# Substitutions in a minibinder against a Nudix hydrolase domain-containing protein

The target is a Nudix hydrolase domain-containing protein from Pseudomonadota.

Target sequence: MLGPALTTFIKKALMRTRPASRLLIMSPDQRLLLFRFTHRDDALAGRSYWATPGGGVEDGESFSEAALRELREETGIVRASPGPEVAQRTFTMLLPNGETVLADERFFIIHVDHEETDFSGWSANEKRVIHDHRWWSQEALALARETIYPRELLLELMSAR

Starting binder sequence: SLPDLTAMTLAERRAYLDREALRLYREEEAANEGYNIPPYADYRRLVAEALVLVLREQRRRAQ

Predicted starting complex, target first:
């Protein structure tokens, strides 16, 4: 009881909630786009991982609006709707600026017509920390030894069609 | 149950703080496969802050 109660208190009282939208961008070949983040000069220095495209919800945005903005900024793809939210996660996260937040991440599936994407819209920070991209089959994702986040959720969502 | 912090010495509070911070850190590490969780020092700071608030409330109730 008290261990969970103390944890709950910390998360509710002492952490800022950071809303974010994450994108499962799926190709016609049933492959998922992930970016490889490698941190050198921020609070996450020394960490490297594959993760979904997406980012924080800005003031005045809904999760859906943030999903569409991040889709355009990170891939050049424009859509009228991201479809329904397909998953939600809450977890403690360290941001590059050194702040510890309670992440509230919502997931959307975006089906695209091809694997050619436009990365020219990345921010200066994204260009600095995103060092690679790859279209992953579900099998490759399941077997990879690299850090992939959130691997288990992504595998589950790819199976749901 | 939350222990009565007002009945603890400073050394006892520090030991409790350290144990709870390590417990929280390990739970978060396991739950998220280590993905971008804060370092242990951040968890220690958060637990320390929470215990200060708890101690303040326990002292208020004892008055």
């Amino acid at each position: 009881m008290l261990g969970p109660a103390l944890t709950t208190f910390i998360k509710k009282a002492l952490m800022r909630t950071r809303p974010a939208s994450r994108l499962l961008i799926m190709s016609p070949d049933q492959r998922l786009l992930l970016f490889r983040f490698t941190h050198r000069d921020d609070a996450l220095a020394g960490r490297s991982y594959w993760a979904t495209p997406g980012g924080g919800v800005e003031d005045g945005e809904s999760f859906s609006e943030a999903a569409l903005r991040e889709l355009r900024e990170e891939t050049g793809i424009v859509r009228a709707s991201p479809g329904p939210e397909v998953a939600q996660r809450t977890f403690t996260m360290l941001l590059p600026n050194g702040e510890t937040v309670l992440a509230d991440e919502r997931f959307f599936i975006i089906h695209v017509d091809h694997e050619e994407t436009d990365f020219s819209g990345w921010s200066a920070n994204e260009k600095r920390v995103i060092h690679d991209h790859r279209w992953w089959s579900q099998e490759a994702l399941a077997l990879a030894r690299e850090t992939i986040y959130p691997r288990e959720l992504l595998l589950e969502l790819m199976s749901a069609r | 149950s939350l222990p009565d912090l007002t009945a603890m010495t400073l050394a006892e509070r520090r030991a409790y703080l350290d144990r709870e911070a390590l417990r929280l850190y390990r739970e978060e590490e396991a739950a998220n496969e280590g993905y971008n969780i804060p370092p242990y020092a951040d968890y220690r700071r958060l637990v320390a802050e929470a215990l200060v608030l708890v101690l303040r409330e326990q002292r208020r109730r004892a008055q």

All structures, gains, losses and unchanged outcomes here are computed estimates rather than measurements.

1. Problem: What does Asn36Phe, in the loop between the binder's helices, do to the starting design? Solution: Predicted binding is about the same, so the start remains the current lead. Phenylalanine gives up a hydrogen bond to target Tyr49 but keeps the packing on Leu44 and Tyr49 and adds Met93, perhaps an even trade. The backbone hydrogen bond with target Leu94 survives.

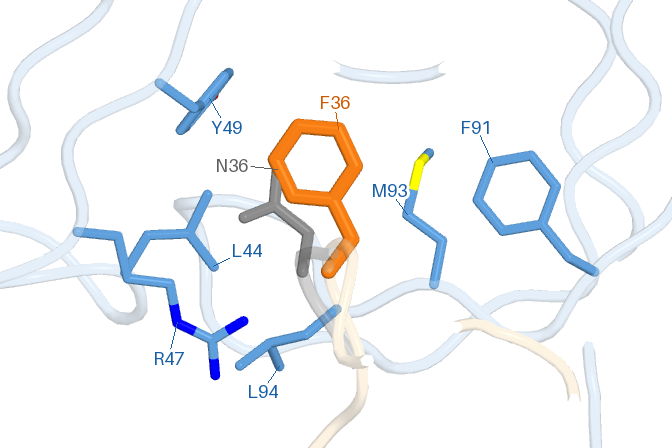
Asn36Phe near target Leu44, Tyr49, Met93 and Leu94, with the old side chain gray, the new one orange and target residues blue. Each close-up shows one of several predicted models, with close polar atoms joined by dashes; the text follows the consensus of the predictions, so the two can differ.

2. Problem: How does Pro39Glu fare in the same loop? Solution: It is predicted to be neutral and is not kept. Proline only grazes target Arg47 and Leu94, and glutamate grazes Arg47 without forming a salt bridge.

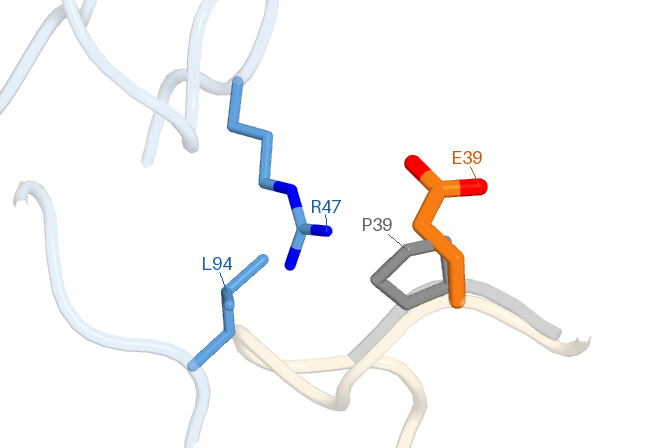
Pro39Glu beside target Arg47 and Leu94.

3. Problem: What follows from Pro38His, one residue earlier? Solution: A large predicted loss rules it out. Proline rests against target Thr92, Leu94 and Thr100, whereas the variant cannot be placed reliably. The compact proline ring probably both fits this patch and shapes the loop.

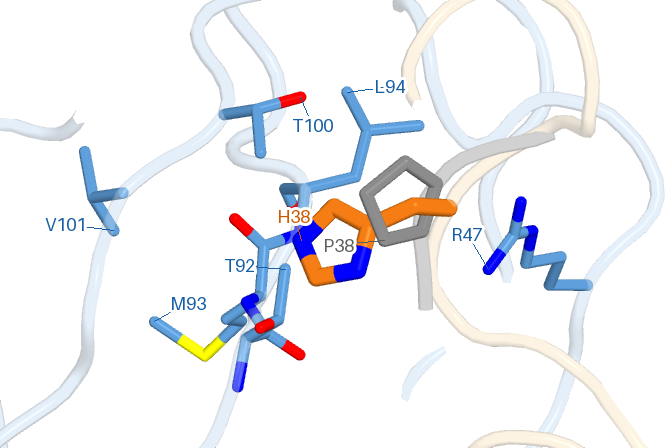
Pro38His overlaid on the earlier design's pose, near target Thr92, Leu94 and Thr100.

4. Problem: Does Tyr35Phe, also in this loop, make a difference? Solution: The prediction hardly moves, and tyrosine stays. Either ring packs against target Tyr49, Phe91 and Tyr149, suggesting that this aromatic cluster has little need for the binder's hydroxyl.

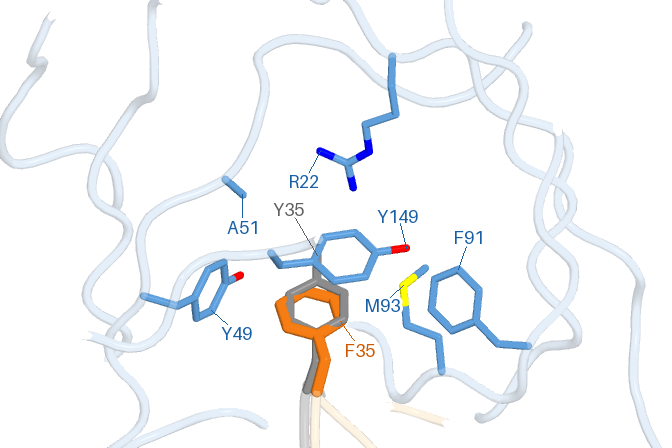
Tyr35Phe among target Tyr49, Phe91 and Tyr149.

5. Problem: What does Asp42Glu do in the binder's second helix? Solution: It brings a predicted gain and becomes the current lead. Aspartate scarcely reaches target Leu94 and Thr100, while glutamate, one methylene longer, packs against Thr100 and hydrogen-bonds to it. That reach apparently outweighs the lost contact between binder Pro38 and target Leu94.

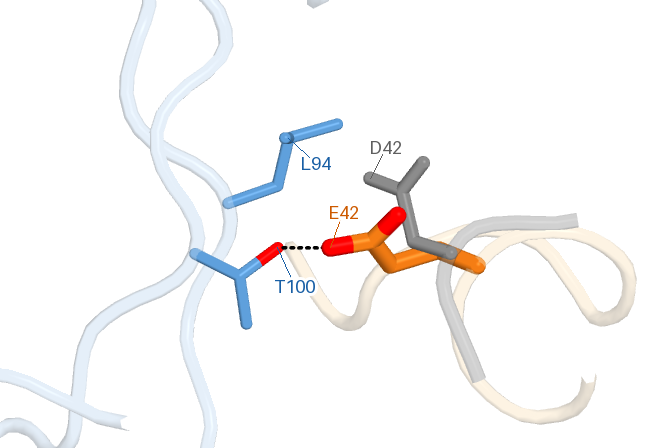
Asp42Glu beside target Leu94 and Thr100.

6. Problem: How does the design respond to Pro38Gly in the loop? Solution: The predicted loss is large, and proline stays. The ring that lay against target Thr92 and Thr100 is gone, and no dependable binding arrangement emerges. As both glycine and histidine fare badly, excess bulk alone is an unlikely explanation.

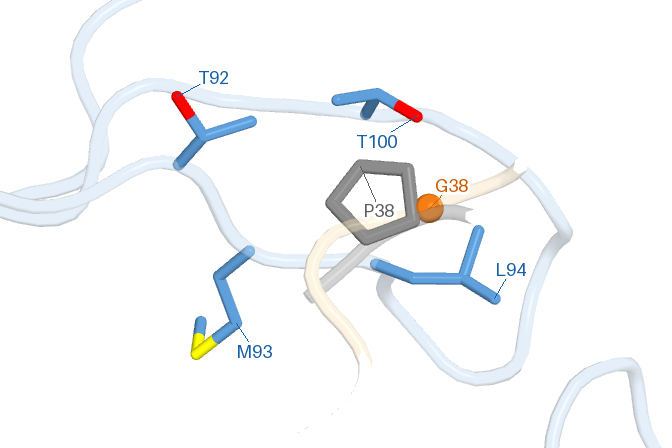
Pro38Gly near target Thr92, Leu94 and Thr100.

7. Problem: What happens with Glu20Arg/Leu24Met in the first helix? Solution: A predicted gain makes this the current lead. Glutamate only packed against target Leu6, whereas arginine, a long hydrogen-bond donor, also bonds to target Thr7 and the Gly3 backbone. Methionine shifts position 24 from target Thr7 to the more hydrophobic Ile10. Either substitution could be responsible.

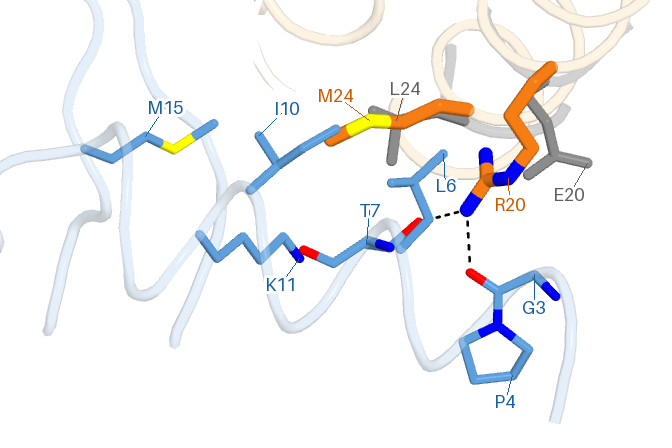
Glu20Arg/Leu24Met facing target Gly3, Leu6, Thr7 and Ile10.

8. Problem: What is the effect of Pro3Ile, near the binder's N-terminus? Solution: Predicted binding holds level, and the substitution is dropped. Proline has no lasting target contact and isoleucine merely brushes target Met1, so the new hydrophobic surface probably goes unused.

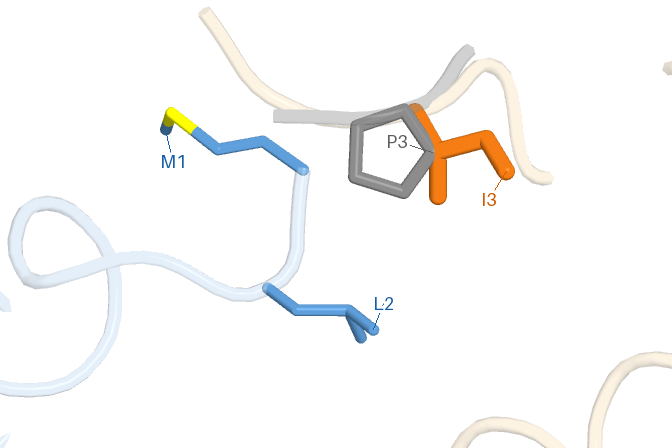
Pro3Ile near target Met1 and Leu2.

9. Problem: How does the loop substitution Pro38Asn compare? Solution: It is rejected with a large predicted loss. Proline's packing against target Thr92 and Thr100 gives way to an uncertain placement of the binder. Like histidine and glycine, asparagine lacks the backbone-restraining ring, a plausible common cause.

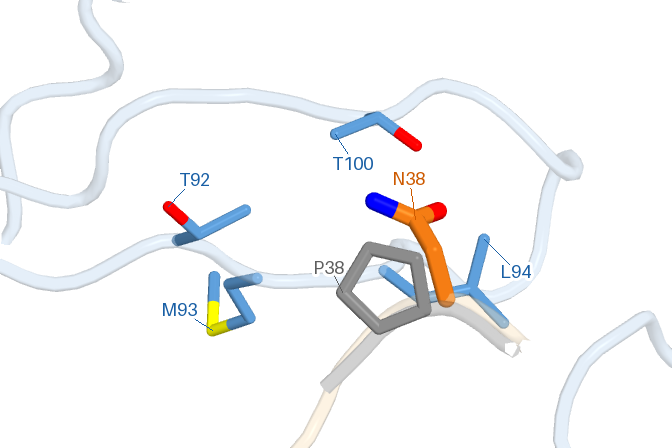
Pro38Asn overlaid on the earlier design's pose, near target Thr92, Leu94 and Thr100.

10. Problem: What comes of Val47Ile in the second helix? Solution: Little change is predicted, so valine stays. Though larger, isoleucine loses valine's contact with target Ile10. Binder Arg20 and Met24 also shed contacts, while binder Glu28 and Glu33 gain hydrogen bonds to the target backbone, possibly compensating.

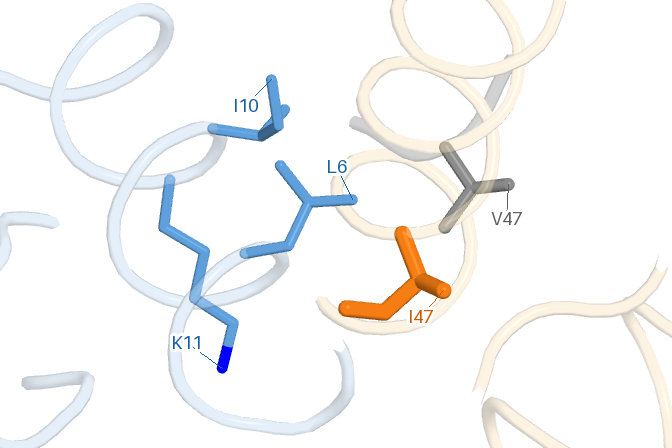
Val47Ile near target Leu6, Ile10 and Lys11.

11. Problem: What does the loop pair Glu33Tyr/Pro38Ser do? Solution: It gives a large predicted loss and is discarded. Glu33 only skimmed the target around Tyr149 and Glu152, Pro38 lay against target Thr92 and Thr100, and the variant has no trustworthy placement. Earlier trials point to the missing proline, though neither substitution is isolated here.

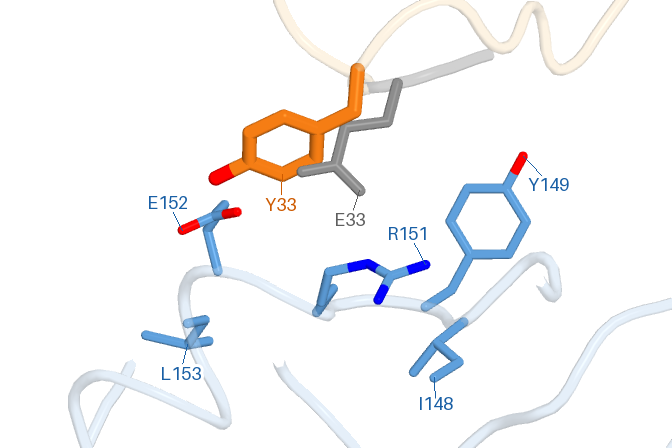
Glu33Tyr overlaid on the earlier design's pose, near target Ile148, Tyr149, Arg151 and Glu152.

12. Problem: Does Arg23Ile in the first helix matter? Solution: The predicted effect is neutral, and the current lead stands. Arginine by now only brushes target Gly3, so there seems little to lose when isoleucine makes no stable contact.

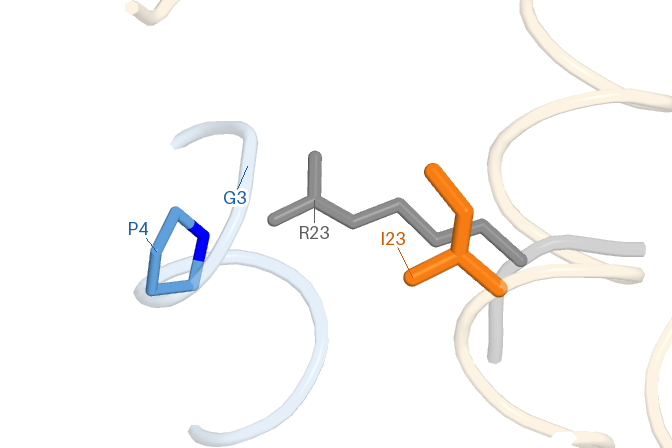
Arg23Ile near target Gly3 and Pro4.

13. Problem: How does Glu28Lys/Leu51Met, with one substitution in each helix, fare? Solution: The pair shows a predicted loss and is set aside. Lysine forfeits glutamate's salt bridge with target Lys11 and hydrogen bond to Thr92, while methionine loses leucine's packing against target Leu6. Reversing the charge near Lys11 is a likely cause, but Leu51Met may contribute.

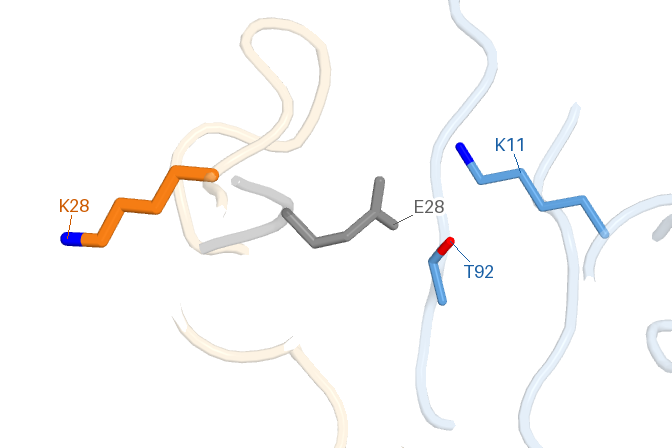
Glu28Lys beside target Lys11 and Thr92.

14. Problem: What does Ser1Gly do at the binder's N-terminus? Solution: It yields a predicted gain and joins the current lead. Serine lightly touches target Met1 and Leu2, and glycine has no persistent partner, so the contacts do not explain the result.

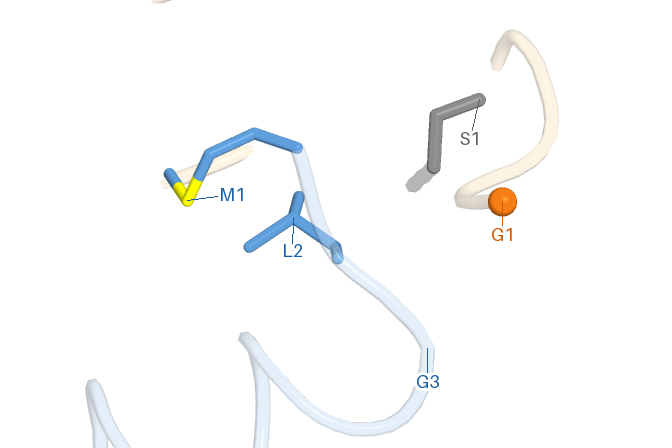
Ser1Gly near target Met1, Leu2 and Gly3.

15. Problem: What follows from Ile37Leu/Tyr43Trp, in the loop and second helix? Solution: A large loss is predicted, and neither is kept. Leucine preserves the backbone hydrogen bond to target Arg47, and tryptophan adds target Met15 to tyrosine's contact with Thr92. However, binder Arg20, Met24 and Pro38 lose contacts with target Thr7, Ile10 and Thr100, respectively. The bigger ring or the altered branching may shift how the binder sits.

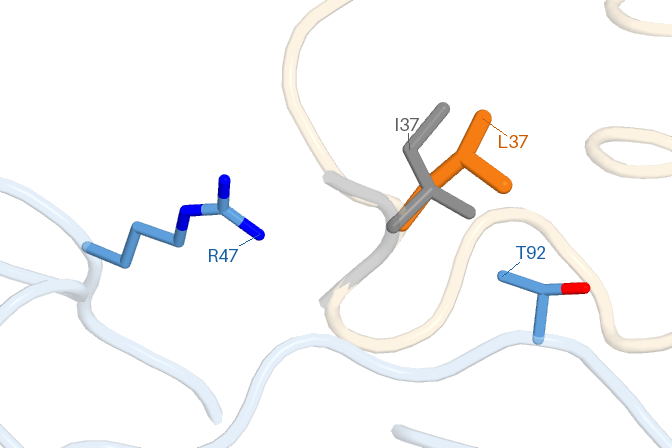
Ile37Leu near target Arg47 and Thr92.

16. Problem: How does Leu46Ser in the second helix turn out? Solution: Leucine stays, as the predicted loss is large. It packs against target Leu14, which the small, polar serine hardly reaches. Binder Glu42 also loses its hold on target Thr100, suggesting that this hydrophobic contact steadies its neighbours.

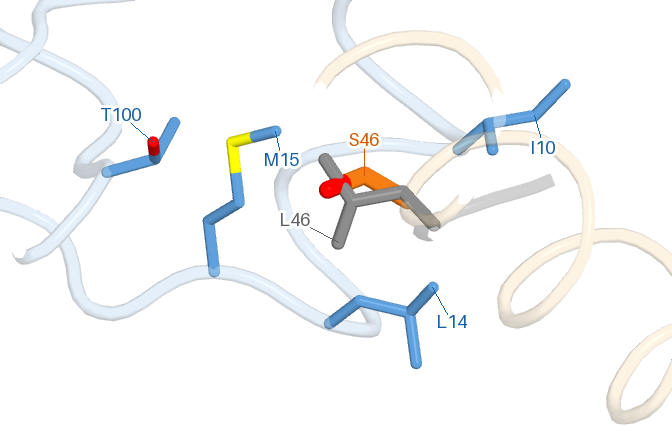
Leu46Ser near target Ile10, Leu14, Met15 and Thr100.

17. Problem: What about Glu49Phe, a helical turn further on? Solution: The result is a predicted loss, so glutamate remains. Both side chains lie against target Leu14, and binder Met24 and Glu28 even gain contacts, which leaves the loss unexplained.

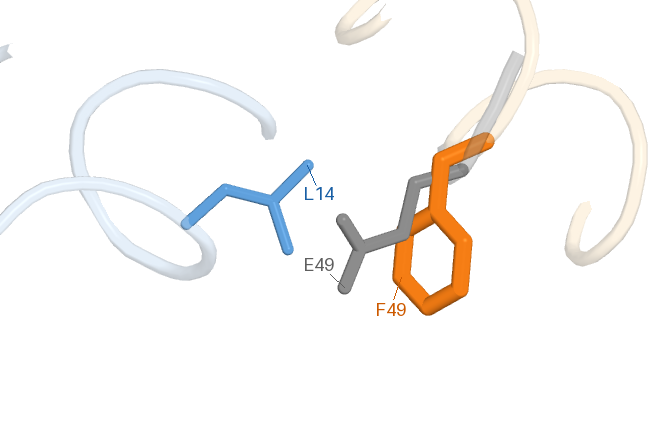
Glu49Phe beside target Leu14.

18. Problem: What does Arg20Glu/Leu51Phe do across the two helices? Solution: It roughly ties in predicted binding and is not adopted. Position 20 loses its hydrogen bonds to target Gly3 and Thr7, and both positions leave target Leu6. New bonds from binder Glu28 and Glu33 to the target backbone may compensate. Arg20 therefore appears dispensable, at least in this pairing.

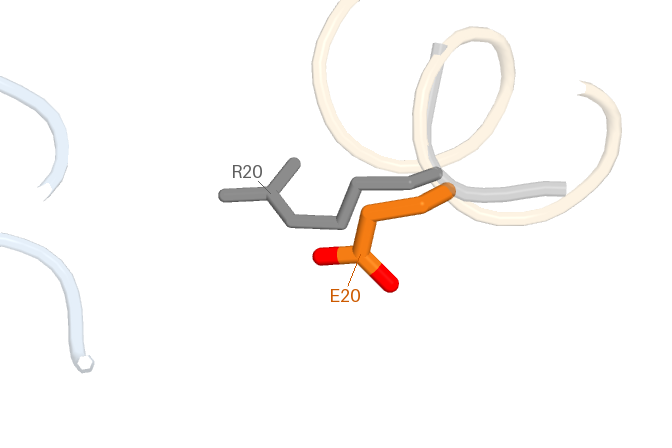
Arg20Glu with the old binder overlaid on the new pose and no target residue near enough to draw.

19. Problem: What happens with Asn32Gln/Glu33Ala, where the first helix meets the loop? Solution: A large predicted loss leaves the current lead in place. Glutamine keeps the packing against target Phe91 and adds a hydrogen bond to the Thr92 backbone, while position 33 trades a faint contact with target Glu152 for one with Thr147. Binder Glu42 stops packing against target Thr100, but the contacts do not readily explain so large a loss.

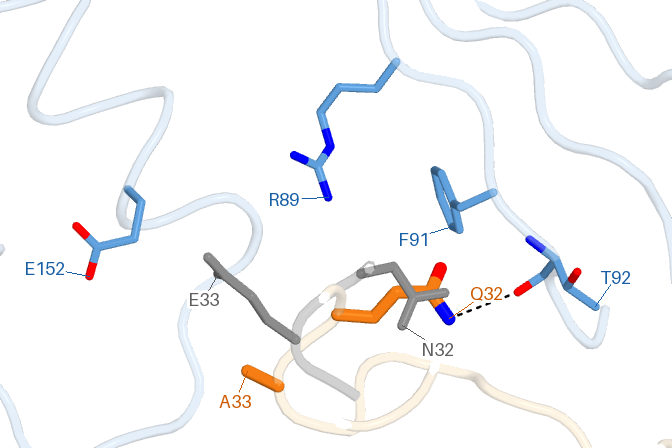
Asn32Gln/Glu33Ala near target Arg89, Phe91, Thr92 and Glu152.

The best design overall carries Ser1Gly/Glu20Arg/Leu24Met/Asp42Glu, with a large predicted gain over the start and a confidently modelled interface.

Final binder sequence: GLPDLTAMTLAERRAYLDRRALRMYREEEAANEGYNIPPYAEYRRLVAEALVLVLREQRRRAQ

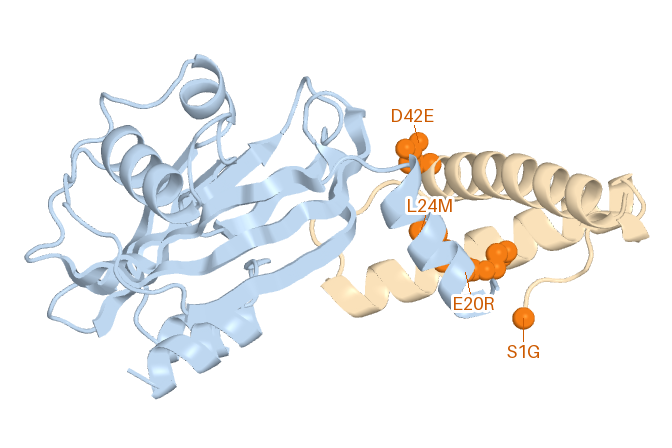
The final complex, with the target pale blue, the binder pale orange and side chains that differ from the start as orange spheres.

For this target, the predictions favor a binder loop with proline at 38 against target Thr92, Leu94 and Thr100, and an aromatic ring at 35 among target Tyr49, Phe91 and Tyr149. Binder positions 36 and 37 supply backbone hydrogen bonds to target Leu94 and Arg47.

On the binder's helices, they favor a hydrophobic leucine at 46 against target Leu14, a glutamate at 42 long enough to reach target Thr100, and probably an acid at 28 opposite target Lys11. Binder Ala50 and Leu53 offer nonpolar surface to target Phe9. Binder Arg20 and Met24 are favored as a pair, and Gly1 for no evident structural reason.

The predictions argue against replacing binder Pro38, putting serine at 46 or putting phenylalanine at 49. They also disfavor Glu28Lys/Leu51Met, Ile37Leu/Tyr43Trp and Asn32Gln/Glu33Ala, even though each of these variants makes new contacts.